The target was tellurite methyltransferase.

Target sequence: MNISRAWDWKQETDPFWLKPSEESYYFANRWKEMNFKNLLDFGCGLGRHSIFFAKQGFHVWAFDLSEDGVNTLTGWAKKENLSINTHICDMLKLPYPDQYFDGIFAYHVISHTDTKGMEAILSEIHRVLKPNGEIFLSLCSKETWSYKEAGYPKIDDNTIVKTEEGPEQGVPHFYVTFDDIIQLFGEFEIRHIRHVDDCYYAGEKHNSKHYFILAKSR

Starting minibinder sequence: MSYNARQLIELLREMGLDDHADRLEDAFDDGDDDEIYDVFLELIEEGQEFEDDEEGRRKLISNMSAAITAEDLDDDKKDELYDKLDEAIDN

Nothing was assayed; every structure and every effect on binding was predicted by a model.

The thing to know about the first substitution, R58Q, is that it was predicted to leave the interaction with the target about the same. Arg58, in binder helix 4, lay against the target's Tyr100 and hydrogen bonded to it, but also sat near the target's positively charged Lys130. Glutamine kept the packing and removed the like charge, while giving up a bond to the Tyr100 backbone. Gain and loss may have cancelled, and the starting design was retained.

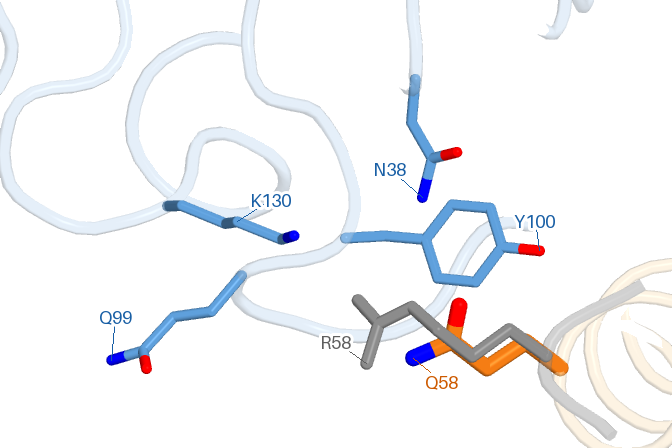
R58Q, with the old side chain in gray, the new one in orange, and target residues Asn38, Gln99, Tyr100 and Lys130 in blue. Only one of the repeated predictions is pictured each time, with dashes for its possible hydrogen bonds; the discussion ignores those that don't recur across predictions.

Put simply, N63M made the modelled binder stick to the target less tightly. Asn63, also in helix 4, had formed a hydrogen bond with the target's His87. Methionine is longer and lacks the polar amide, so it probably could not replace that bond, although the variant's placement was too uncertain to show this. Asn63 stayed.

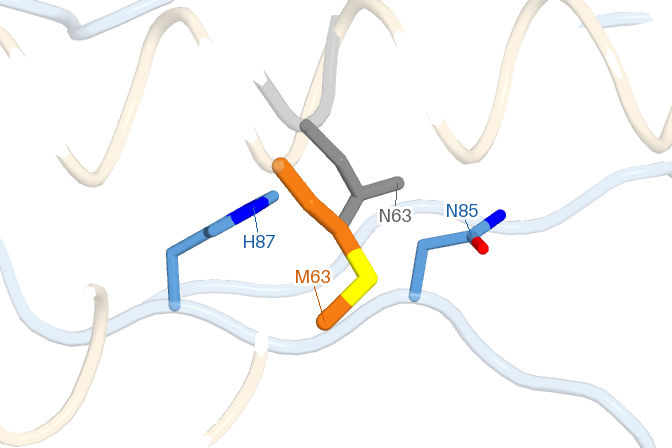
N63M beside target residues Asn85 and His87.

Consider A66S, which tended to worsen predicted binding. The methyl group of Ala66, in helix 4, had rested against the target's His87 and Pro95. No reliable arrangement emerged for the serine variant, but a hydroxyl is costly to bury without a partner, which may explain why so small a change mattered. Alanine was kept.

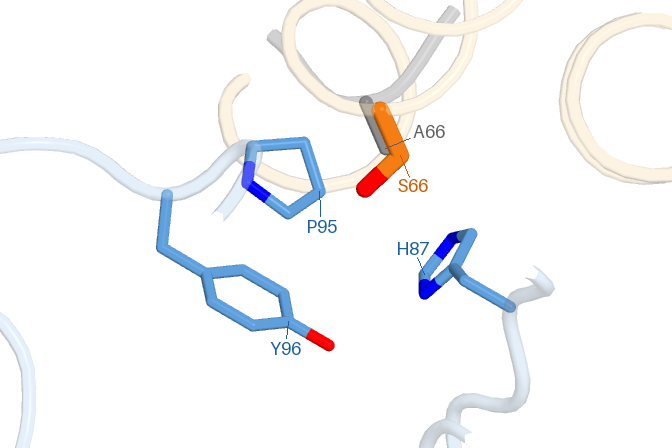
A66S with target residues His87, Pro95 and Tyr96.

Seemingly, the D86N variant's computed affinity was higher than that of the best design so far. Asp86, in binder helix 5, had only grazed the target's Pro97. Asparagine settled against Pro97 and Asp98 and hydrogen bonded to the latter's backbone, while the binder's Ile89 gained contact with the target's Tyr100. Removing a negative charge probably let this part of the binder approach the acidic Asp98. D86N was carried forward.

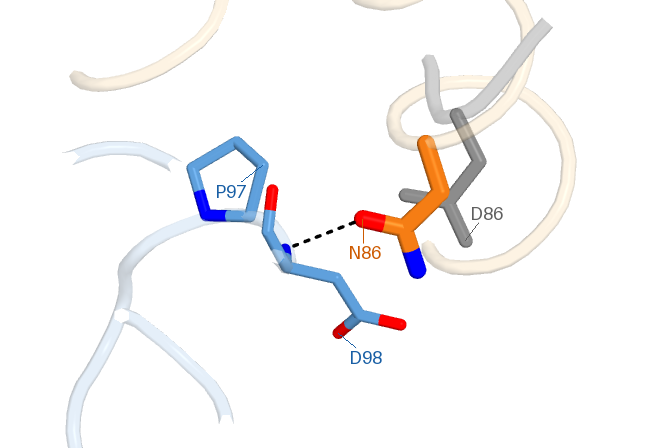
D86N next to target residues Pro97 and Asp98.

Once Y3L was made, the binder was expected to grip the target far more loosely than the best design so far did. Tyr3, in helix 1, had packed against the target's Val70, His87 and Ile88 and hydrogen bonded to its Thr74 and Thr86. Leucine offers neither a broad ring nor a hydroxyl, and the model could not place this variant with confidence. The tyrosine appeared to be an anchor, and it remained.

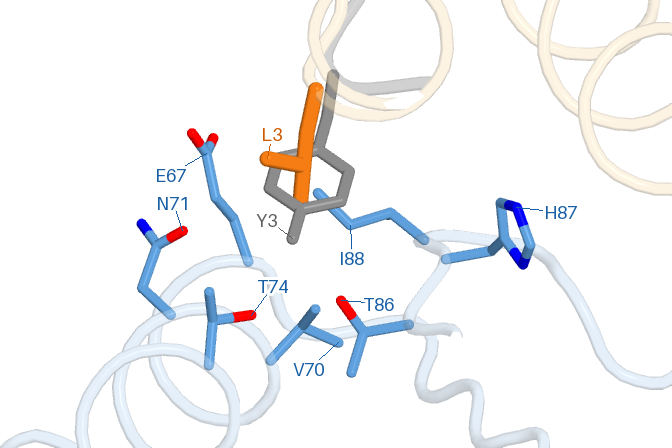
Y3L among target residues including Val70, Thr74, Thr86, His87 and Ile88.

The model said that S62Y weakened the interface. Ser62, in helix 4, had touched the target's Trp61 and Tyr100. Tyrosine kept both contacts and reached the target's Pro97, but the binder's Ile89 came away from Tyr100. A large ring in this space may have propped the two surfaces apart, and the substitution was dropped.

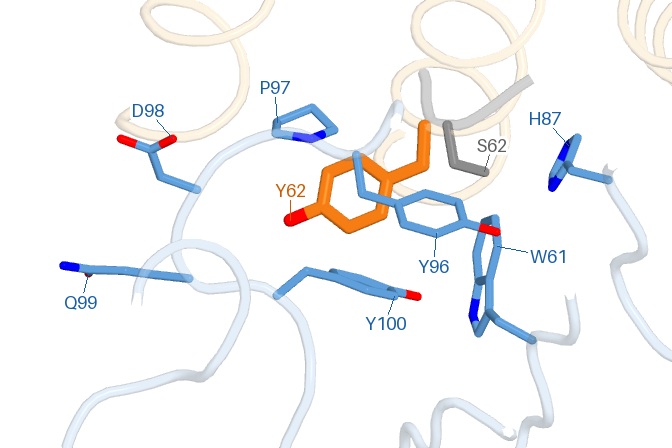
S62Y with target residues including Trp61, Pro97 and Tyr100.

The thing to know about Q7Y is that it weakened the predicted interaction. Gln7, in helix 1, had made only glancing contact with the target's Thr86. Tyrosine formed a hydrogen bond to the target backbone at Ile84, and the binder's Asn63 gained one to the target's Asn85. These gains did not explain the poorer result, and Gln7 was retained.

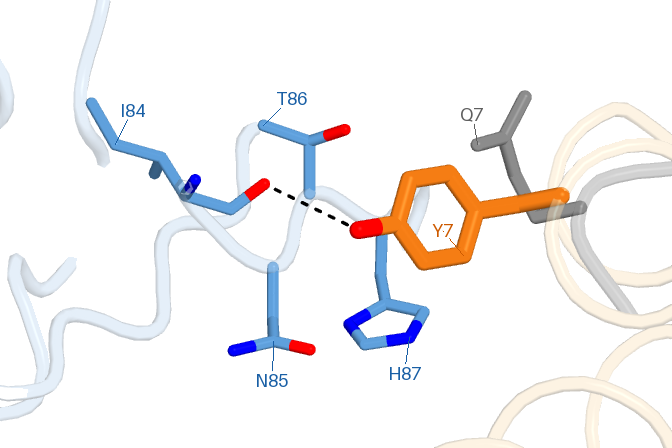
Q7Y alongside target residues Ile84, Asn85, Thr86 and His87.

Put simply, N86E was predicted to make the binder stick less tightly. This step returned a negative charge to binder position 86, close to the target's Asp98. The asparagine's packing and backbone hydrogen bond disappeared, as did the contacts of the binder's Lys59 and Ile89 with the target's Trp61 and Tyr100, respectively. Both acidic residues had now fared worse than the neutral amide, pointing to charge repulsion. Asn86 stayed.

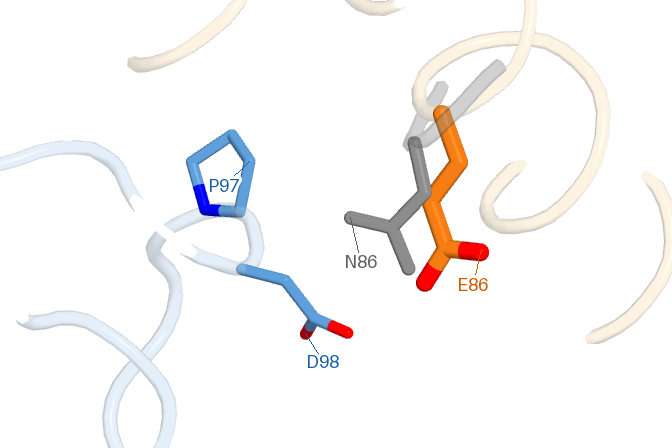
N86E beside target residues Pro97 and Asp98.

Consider next T69E, which tended to worsen binding in the model. Thr69, in helix 4, had leaned on the target's Pro95, whereas glutamate formed a salt bridge with the target's Lys93. Meanwhile, the binder's Ser65 and Asn86 lost their hydrogen bonds to the target backbone, and its Ile89 left the target's Tyr100. The new ion pair apparently did not repay these losses, so threonine was kept.

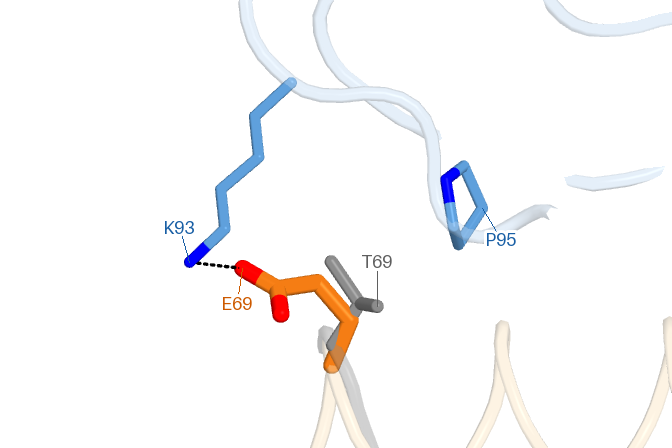
T69E with target residues Lys93 and Pro95.

The S65F variant's predicted affinity, compared with that of the best design so far, was seemingly higher. Ser65, in helix 4, had hydrogen bonded to the target backbone at Pro95. Phenylalanine gave up that bond and spread across the target's Pro95, Tyr96 and Pro97. Aromatic rings pack well against prolines, and covering this largely nonpolar patch was probably worth more than the polar contact. S65F joined D86N in the design.

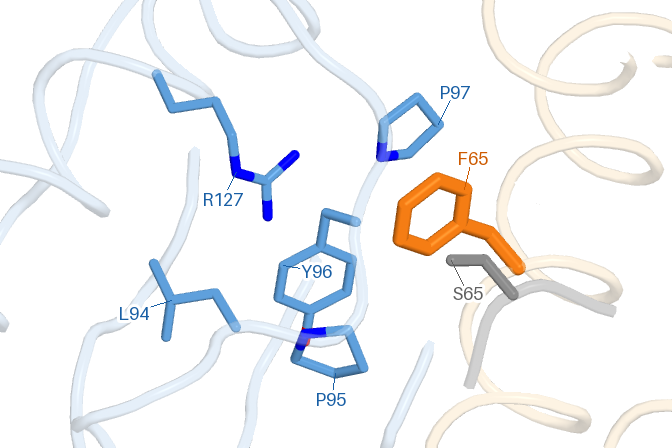
S65F with target residues Leu94, Pro95, Tyr96, Pro97 and Arg127.

Once F65L was made, the modelled binder gripped the target far more loosely than the best design so far. Leucine touched the target's Pro97 but not its Pro95 or Tyr96. The binder's Ser62 also lost contact with the target's Tyr100, and a hydrogen bond between the backbones of binder Ala66 and target Pro95 vanished. Hydrophobicity alone seemed insufficient, since a shorter, branched side chain could not span the patch. Phe65 remained.

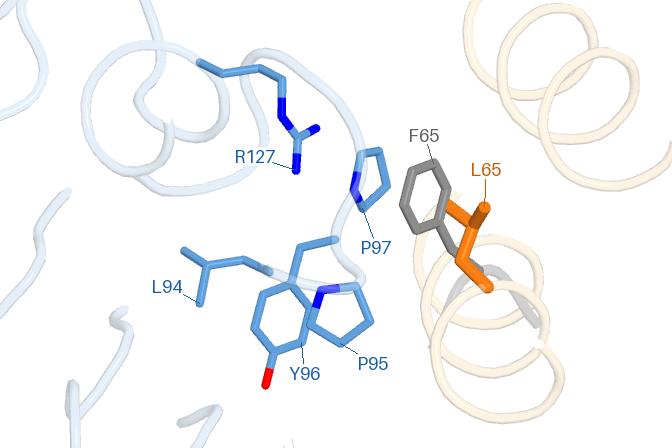
F65L near target residues including Pro95, Tyr96 and Pro97.

According to the model, K59S+F65M weakened the interface. In helix 4, Lys59 had lain against the target's Trp61 and Asn85 and hydrogen bonded to its Ser83; serine still touched Trp61 but bonded to Asn85 instead. Methionine at binder position 65 met the same target residues as phenylalanine, though with a flexible chain in place of a rigid ring. Either substitution could have caused the decline, and neither was adopted.

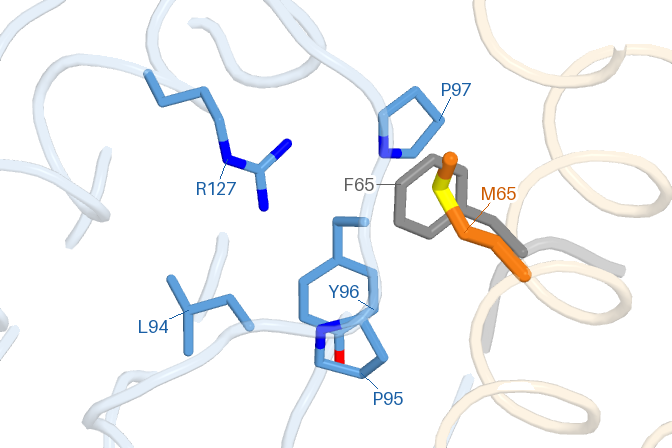
F65M near target residues including Pro95, Tyr96 and Pro97.

The thing to know about L85I is that it greatly weakened the computed interaction. Neither side chain at this position in binder helix 5 touched the target consistently. Even so, the binder's Lys59 left the target's Trp61, and the backbone bond between binder Ala66 and target Pro95 was lost. The binder's Ser62 gained a hydrogen bond to Trp61 but parted from the target's Pro97. Isoleucine branches close to the backbone and may have disturbed how the binder's helices fitted together. Leu85 was retained.

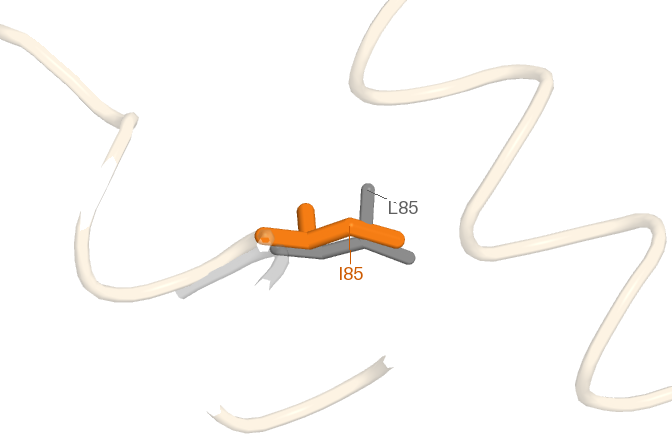
L85I, with no target residue near enough to be drawn.

Put simply, F65W made the binder stick less tightly in the prediction. Tryptophan covered the target's Pro95, Tyr96 and Pro97, as phenylalanine had, and added a hydrogen bond to the Tyr96 backbone. The binder's Ser62 also gained a bond to the target's Trp61, but its Asn86 no longer rested on Pro97. The larger ring may have crowded that neighboring contact, and phenylalanine again stayed.

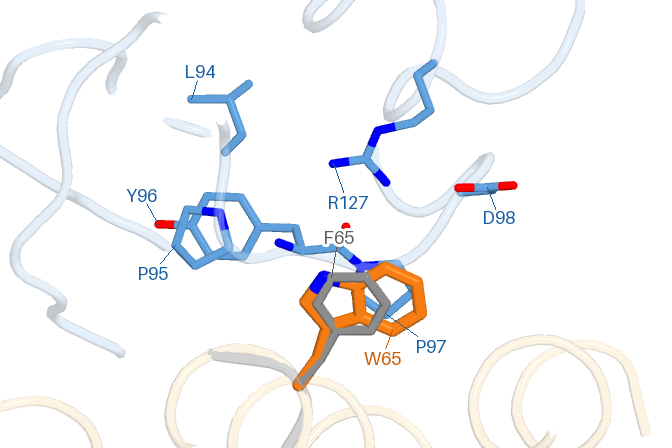
F65W with target residues including Pro95, Tyr96, Pro97 and Asp98.

Consider Y3W, which tended to worsen modelled binding. Tryptophan preserved the tyrosine's packing against the target's Glu67, Val70, His87 and Ile88 and extended it to Asn71 and Thr74. It bonded to the target backbone at Thr86, but the hydrogen bond to Thr74 was gone. Extra surface apparently could not replace a well-placed hydroxyl, which leucine had also lacked. Tyr3 was kept.

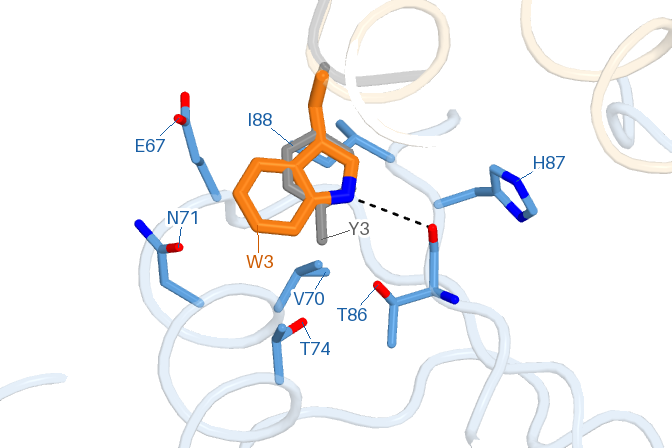
Y3W among target residues including Val70, Asn71, Thr74 and Thr86.

Seemingly, the I44L+Y82R variant had a higher predicted affinity than the best design so far. Position 44, in binder helix 3, made no lasting contact with the target before or after. In helix 5, Tyr82 had brushed the target's Lys93, and arginine put a like charge near it, so the contacts did not account for the gain. An effect within the binder's own fold was possible, but neither substitution could be credited alone. Both were carried forward.

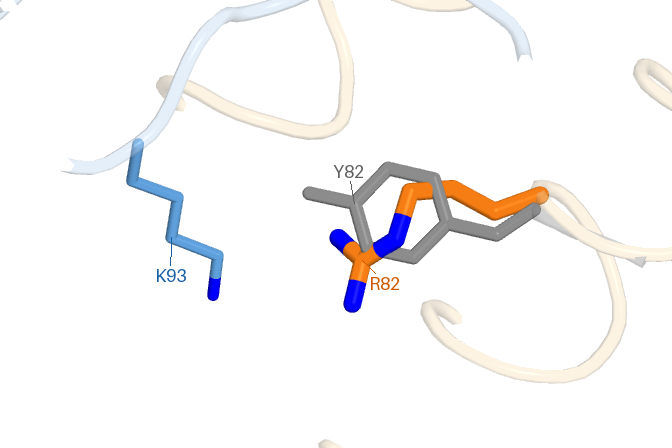
Y82R beside target residue Lys93.

Once S62G was made, the binder was expected to grip the target more tightly than the best design so far did. Serine had pressed against the target's Trp61, Pro97 and Tyr100, which glycine only skimmed. The binder's Lys59 lost its contact with Trp61, but Arg58 regained hydrogen bonds with the target's Tyr100. Removing the side chain may have let helix 4 seat better, consistent with the poor showing of bulky tyrosine here. S62G was adopted.

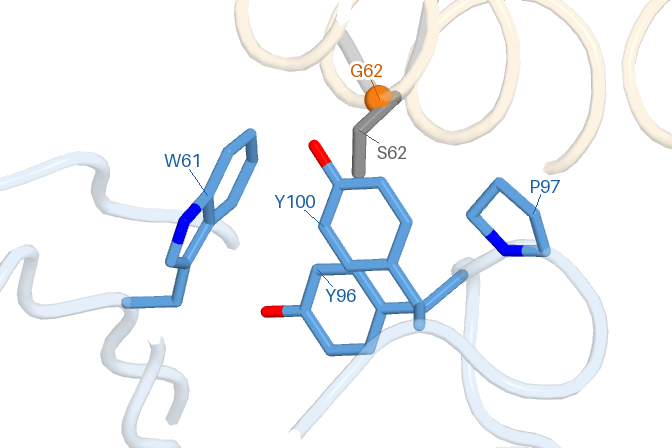
S62G with target residues Trp61, Tyr96, Pro97 and Tyr100.

The best design overall carried I44L+S62G+S65F+Y82R+D86N. It was predicted to bind far better than the starting design, and its interface was modelled with confidence.

Final sequence: MSYNARQLIELLREMGLDDHADRLEDAFDDGDDDEIYDVFLELLEEGQEFEDDEEGRRKLIGNMFAAITAEDLDDDKKDELRDKLNEAIDN

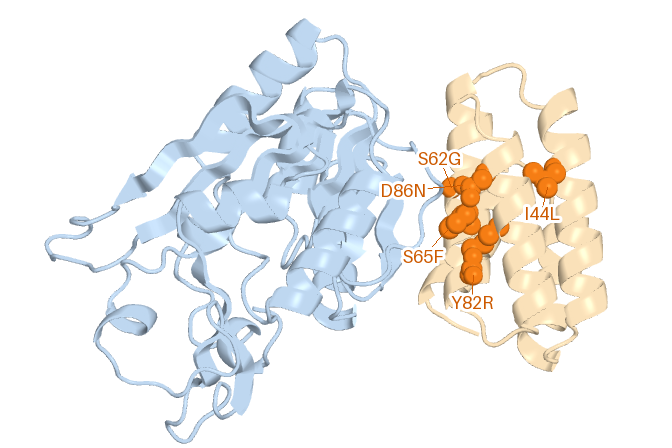
The whole final complex, with the target in pale blue, the binder in pale orange, and side chains that differ from the start as orange spheres.

For this target, the predictions favored aromatic anchors of the right size and chemistry. Binder position 3 called for tyrosine, with its ring against the target's Val70, His87 and Ile88 and hydrogen bonds to Thr74 and Thr86. Position 65 called for phenylalanine across the target's Pro95, Tyr96 and Pro97. At both sites, tryptophan was worse and leucine far worse. Along helix 4, the model preferred glycine at 62, alanine at 66, threonine at 69 against the target's Pro95, and asparagine at 63 to bond with the target's Asn85 and His87. Binder position 86 did best with a neutral amide facing the target's Asp98, while position 58 accepted arginine or glutamine.

The predictions argued against acidic residues at binder positions 69 and 86, tyrosine at 7 or 62, a hydroxyl at 66, and isoleucine in place of Leu85, even though that residue made no consistent contact with the target. An added hydrogen bond or salt bridge was no guarantee of improvement, and the model generally favored side chains that fitted the available space while preserving the binder's hold on the target loop from Pro95 to Tyr100.